Client: A phenylalanine on a strand of Bacteroidota DNA topoisomerase IV lies right against my minibinder's first helix. What surrounds it?

Target sequence: MYKYLLLACLLITSCSAYSQSDCKNFRIGKFQNVENGVIKSKITRSDSLQIEEYGNVKVTLKIEWIDDCTYRLIFKEGNESFWASRPKDRPTPDLIVRITKTEKDSYLQEAKFVGDNDFQYKSNMVKVK

Starting design: QKLKSFSLPQAYMMKWLDTPASRKEARDFLKQLSESSEDLSEALEEEIKEIEEIIDELDEADQ

Predicted starting complex, target first:
Amino acid sequence: MYKYLLLACLLITSCSAYSQSDCKNFRIGKFQNVENGVIKSKITRSDSLQIEEYGNVKVTLKIEWIDDCTYRLIFKEGNESFWASRPKDRPTPDLIVRITKTEKDSYLQEAKFVGDNDFQYKSNMVKVK
Amino acid sequence: QKLKSFSLPQAYMMKWLDTPASRKEARDFLKQLSESSEDLSEALEEEIKEIEEIIDELDEADQ
Repeated sequence: MYKYLLLACLLITSCSAYSQSDCKNFRIGKFQNVENGVIKSKITRSDSLQIEEYGNVKVTLKIEWIDDCTYRLIFKEGNESFWASRPKDRPTPDLIVRITKTEKDSYLQEAKFVGDNDFQYKSNMVKVK
Repeated sequence: QKLKSFSLPQAYMMKWLDTPASRKEARDFLKQLSESSEDLSEALEEEIKEIEEIIDELDEADQ
């Protein structure tokens, strides 16, 4: 009985460590958020900032990595086009984003706002550079 | 578990729209924006339409 428990613990630990290593390939770069073959937005990510753009909309966030596969996005600014359809007094709380699956040039992620109990959002991110 | 597609501007929109009360406020805001502006750009009109569709979907999901 205990032999199989130890084996299971080792396997789980090994899978987690390997998955976290694969996430590091996506810490910096240029990405596209793709849904059903359609590019929904373009992302430029550096050590400290993430810029997301679609059409004339541009959002700039601070990015902080919590662990290899989890990062926090902190809203810094939106351009005029971002605010055109929104009251400017609306809150922009932080997002927690978890990478849930990695491939060679893409990854899947889930997101939630800080303060929410459950992840509610998903996206597919394709690395282009 | 039902996860919604996520772009970052859309995620902030979903947070604005997360309750029936906030969705009613958003409808009123968008209606006033559409009625009081004579020079709405085509891009802004499309954005308003997309937000209204999101509101309808969220209200339907709450029922």

Consultant: That is target Phe113, beside a hydrophobic patch holding binder Leu8 and Tyr12. The binder's opening loop pairs with a target strand through backbone hydrogen bonds, while its later helices lie near target Ser85 and Arg86. All structures and outcomes here are computed, not measured.

Client: The first round is S34A. What does binder Ser34 touch?

Consultant: This second-helix residue has no steady target contact. Binding is predicted to stay about the same, and alanine finds no partner either. The start remains the working design, which only takes on improvements.

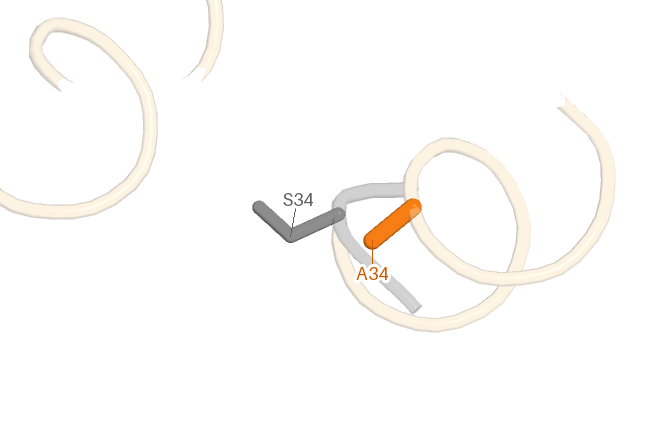
S34A, with no target residue near enough to draw; close-ups show old side chains gray, new ones orange and target residues blue. These views use one predicted model apiece and draw its polar contacts as dashes; only those that persist from model to model count as bonds in the text.

Client: What about K2Y with L8D?

Consultant: Binder Lys2 grazes target Gln120, while Leu8 rests against target Glu52 and Leu61. The pair is predicted to impair binding, and no reliable pose emerges. Aspartate probably suits a greasy site beside glutamate poorly, though neither mutation is isolated.

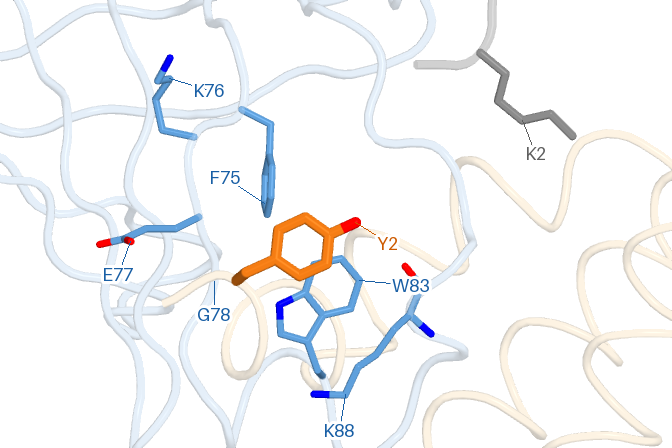
K2Y, overlaid on the earlier pose, with target Phe75, Glu77 and Trp83.

Client: And Q1H with L3Y, in the opening loop?

Consultant: Binder Gln1 brushes target Asp118 and Phe119; Leu3 lies against target Glu110, Gln120 and Lys122. Predicted binding is essentially unchanged. The placement is too uncertain to say why.

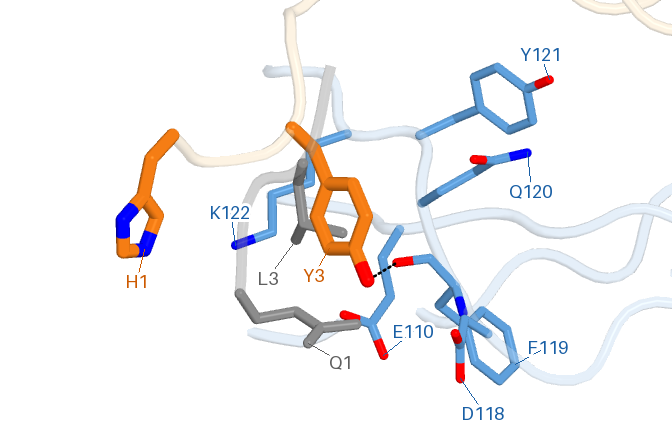
Q1H and L3Y with target Glu110, Asp118 and Gln120.

Client: Suppose position 1 changes alone, as Q1K?

Consultant: Replacing that lightly touching glutamine leaves predicted stability level. Lysine forms a salt bridge with target Asp118, perhaps worth little at an exposed chain end.

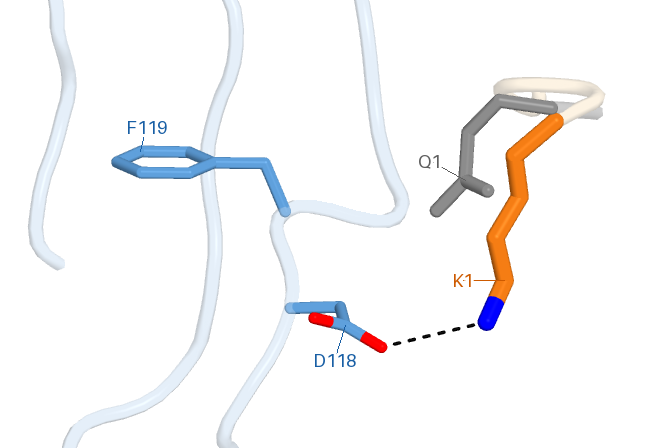
Q1K with target Asp118 and Phe119.

Client: What does E47I do in the third helix?

Consultant: Binder Glu47 touches target Ser85 and pairs with Arg86. The mutation is predicted to be neutral. Isoleucine keeps the Ser85 contact, and the salt bridge appears dispensable.

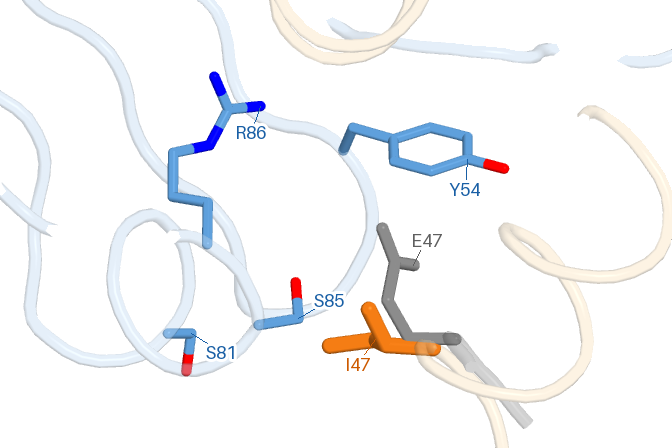
E47I with target Ser85 and Arg86.

Client: How about L8I, in the first helix?

Consultant: Binder Leu8 contacts target Leu61 and Glu52, with a backbone hydrogen bond to the latter. This mutation is predicted to improve binding and enters the working design. Isoleucine keeps those contacts and reaches target Leu73 and Leu95, so its branching probably fits the hydrophobic pocket better. Binder Pro9 also gains target Glu52, and binder Gln10 gains target Tyr54.

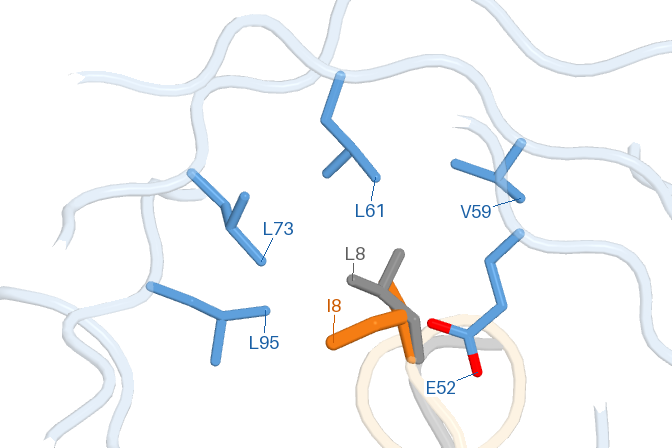
L8I with target Glu52, Leu61, Leu73 and Leu95.

Client: The next round combines M13P and W16Y.

Consultant: Binder Met13 skims target Arg86, and Trp16 lies along target Arg86, Pro87 and Arg90. Together they are predicted to destabilize the complex greatly, leaving no dependable pose. Proline may disrupt the first helix, but the smaller ring at 16 could also contribute.

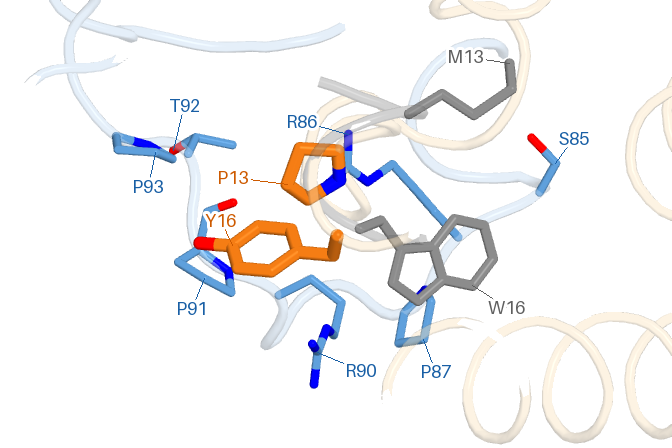
M13P and W16Y, overlaid on the earlier pose, with target Arg86, Pro87 and Arg90.

Client: And L3F with F29M?

Consultant: Binder Leu3 meets target Glu110, Phe119, Gln120 and Lys122; Phe29 covers target Ser85 through Pro87. Predicted binding hardly moves. The new phenylalanine adds target Tyr121 while methionine drops Ser85, so gains and losses may cancel.

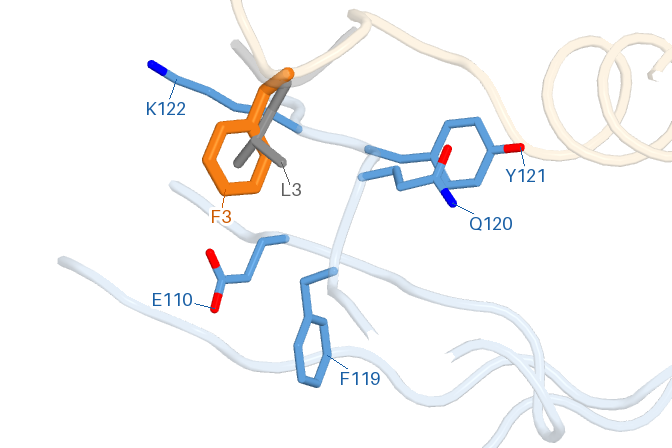
L3F with target Glu110, Phe119 and Tyr121.

Client: What happens with D39N?

Consultant: Binder Asp39 sits in a loop without lasting target contact. The complex is predicted to be about as stable, plausibly because asparagine also stays clear.

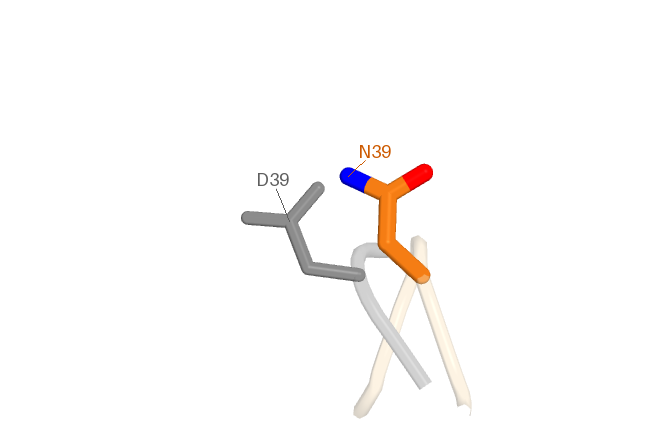
D39N, with no target residue near enough to draw.

Client: How do E25I and L44I fare together?

Consultant: In the binder's second helix, Glu25 forms a salt bridge with target Arg90; in its third, Leu44 touches target Ala84 and Ser85. The pair is predicted to stabilize the complex, and both join the working design. Binder Ile25 rests on target Arg86 and Pro87, while Ile44 now meets target Lys40 and Tyr54. The helices seem to settle into better packing, though neither mutation can take sole credit.

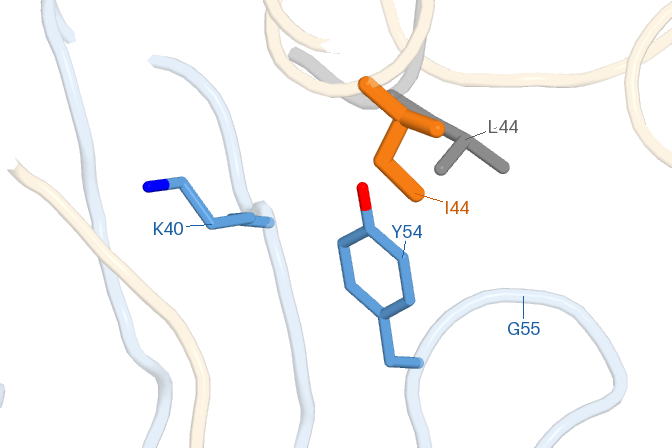
L44I, with the old binder overlaid on the new pose, beside target Lys40, Tyr54 and Gly55.

Client: What about S7F with Y12L?

Consultant: Binder Ser7 touches target Tyr54. Binder Tyr12 nestles among target Leu61, Phe75, Phe82, Leu95 and Phe113, and hydrogen-bonds to the Pro93 backbone. This round is predicted to impair binding severely, with no trustworthy pose. Leucine lacks both ring and hydroxyl, a likely cause, although added bulk at 7 may matter too.

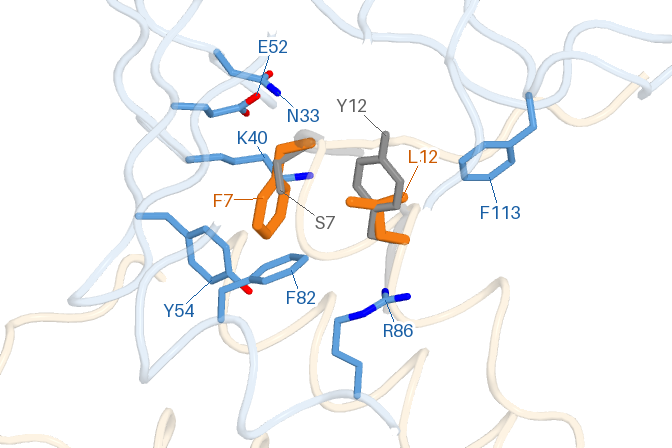
S7F and Y12L with target Tyr54, Phe82 and Phe113.

Client: And K15N, in the first helix?

Consultant: Binder Lys15 leans on target Phe113 and forms a salt bridge with Asp116. The mutation is predicted to destabilize the complex sharply. Short, neutral asparagine still touches Phe113 but loses the bridge, suggesting this charge pair matters. Binder Trp16 also loses target Pro87.

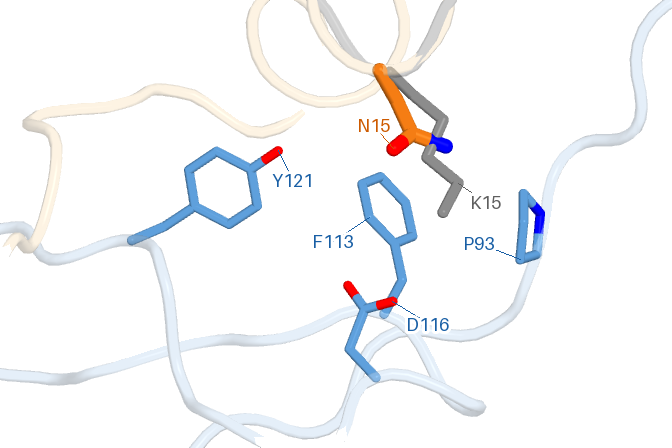
K15N with target Phe113 and Asp116.

Client: What does F29I do in the second helix?

Consultant: Binder Phe29 now spans target Val57, Ser81, Ala84 and Ser85. Isoleucine is predicted to impair binding. It touches only target Ser85 and Pro87, probably lacking the ring's reach. The longer methionine appears tolerated, but in an earlier pose and alongside another mutation.

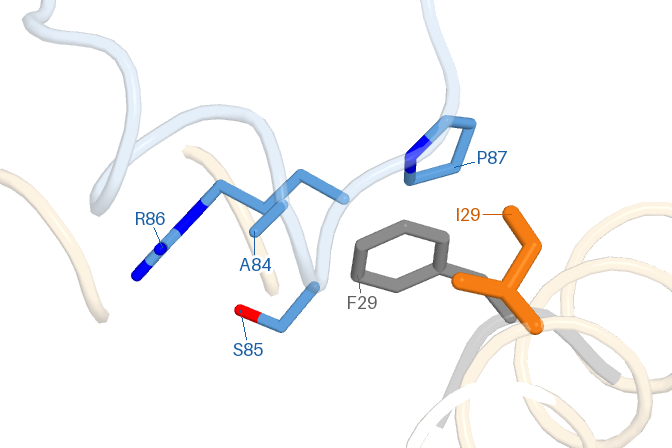
F29I, with the old binder overlaid on the new pose, beside target Ala84 through Pro87.

Client: How about Q10M?

Consultant: Binder Gln10, in the first helix, only grazes target Lys40 and Tyr54. Methionine is predicted to improve binding, so the working design takes it. It settles against Tyr54, as does binder Glu47. A flexible nonpolar chain likely suits that aromatic surface better than an amide.

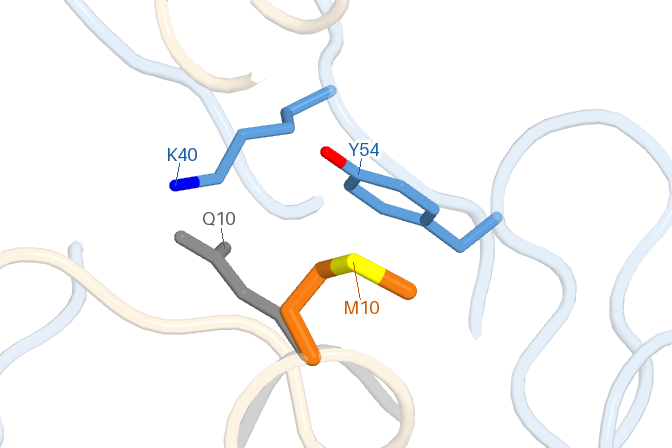
Q10M with target Lys40 and Tyr54.

Client: And M13Y, a turn along that helix?

Consultant: Binder Met13 rests on target Ser85. Tyrosine is predicted to impair binding greatly. It contacts target Phe82 and hydrogen-bonds to its backbone, but binder Phe29 loses target Ser81 and Ser85, and binder Ser22 loses target Pro87. The rigid ring may wedge the second helix away.

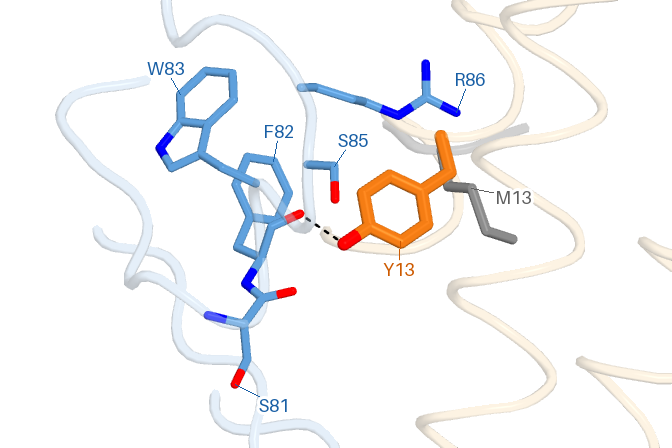
M13Y with target Ser81, Phe82 and Ser85.

Client: What about W16F?

Consultant: Binder Trp16, in a loop, touches target Pro87, Arg90 and Pro91, hydrogen-bonding to the Pro91 backbone. Predicted binding holds steady. Phenylalanine loses that bond but meets target Arg86, Arg90, Pro91 and Pro93, so aromatic packing may suffice.

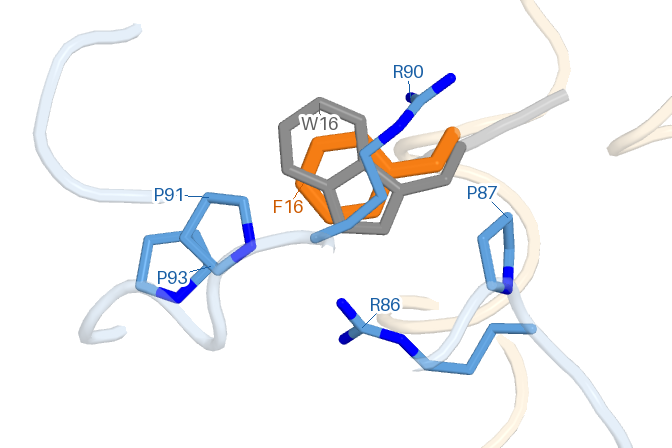
W16F with target Arg86, Arg90, Pro91 and Pro93.

Client: And K4R?

Consultant: Binder Lys4 makes backbone hydrogen bonds with target Gln120 and Lys122. No real change in stability is predicted. Arginine keeps both bonds, which do not involve the side chain.

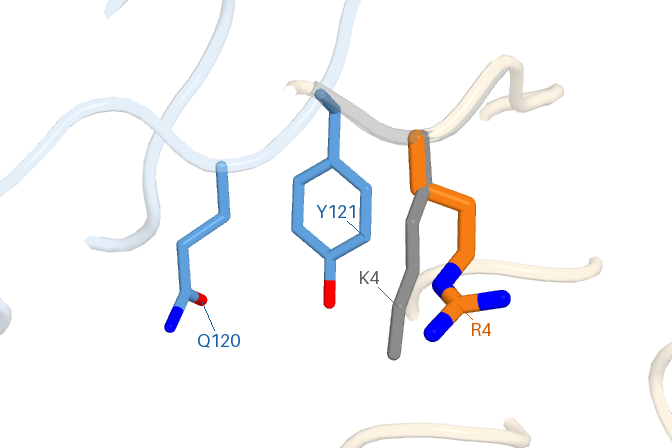
K4R with target Gln120 and Tyr121.

Client: What does E42G do in the third helix?

Consultant: Binder Glu42 scarcely reaches target Val38. Binding is predicted to remain similar. Glycine is just as peripheral, so there is probably little to lose.

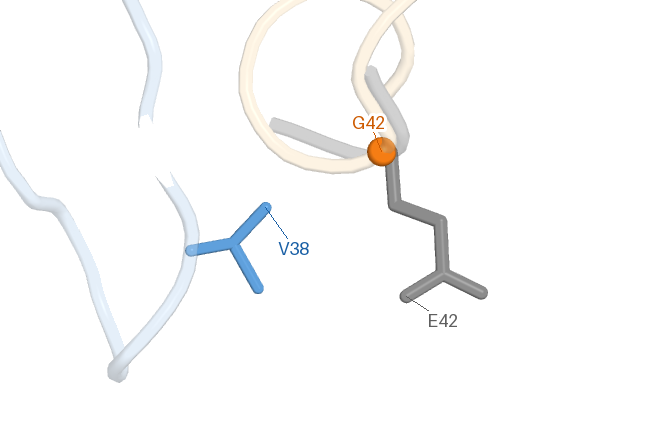
E42G with target Val38.

Client: Which design comes out best overall?

Consultant: The working design with L8I, Q10M, E25I and L44I, a combination predicted to improve binding greatly over the start.

Final design: QKLKSFSIPMAYMMKWLDTPASRKIARDFLKQLSESSEDLSEAIEEEIKEIEEIIDELDEADQ

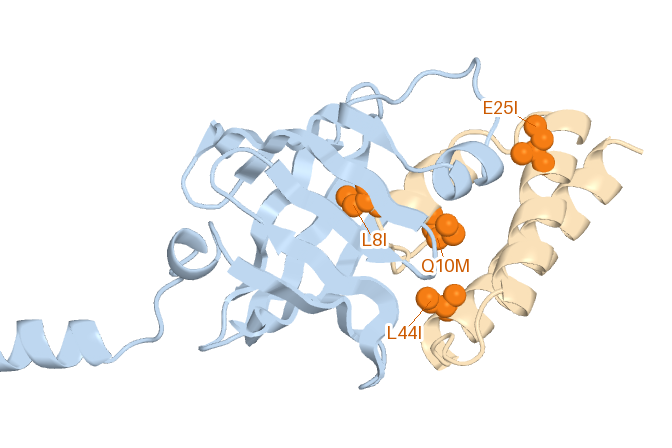
The final complex, with the target pale blue, the binder pale orange and side chains differing from the start as orange spheres.

Client: So what does this target want from a binder?

Consultant: The predictions favor a closely fitted hydrophobic center, with binder Ile8 against target Leu61, Leu73 and Leu95, and probably binder Tyr12 among the target's phenylalanines. Beside it, they favor a long positive side chain at binder 15 for target Asp116, and methionine at binder 10 for target Tyr54. The backbone at binder 4 and 6 pairs with the target strand.

Around that center, they favor an aromatic ring at binder 16, a far-reaching hydrophobic residue at 29, and isoleucines at 25 and 44, taken together. They disfavor asparagine at 15, isoleucine at 29 and tyrosine in place of flexible Met13. Aspartate at 8, leucine at 12 and proline at 13 also look risky, though each appears only with another mutation. Changes at the binder's fringe, at 1, 34, 39 and 42, bring no predicted gain.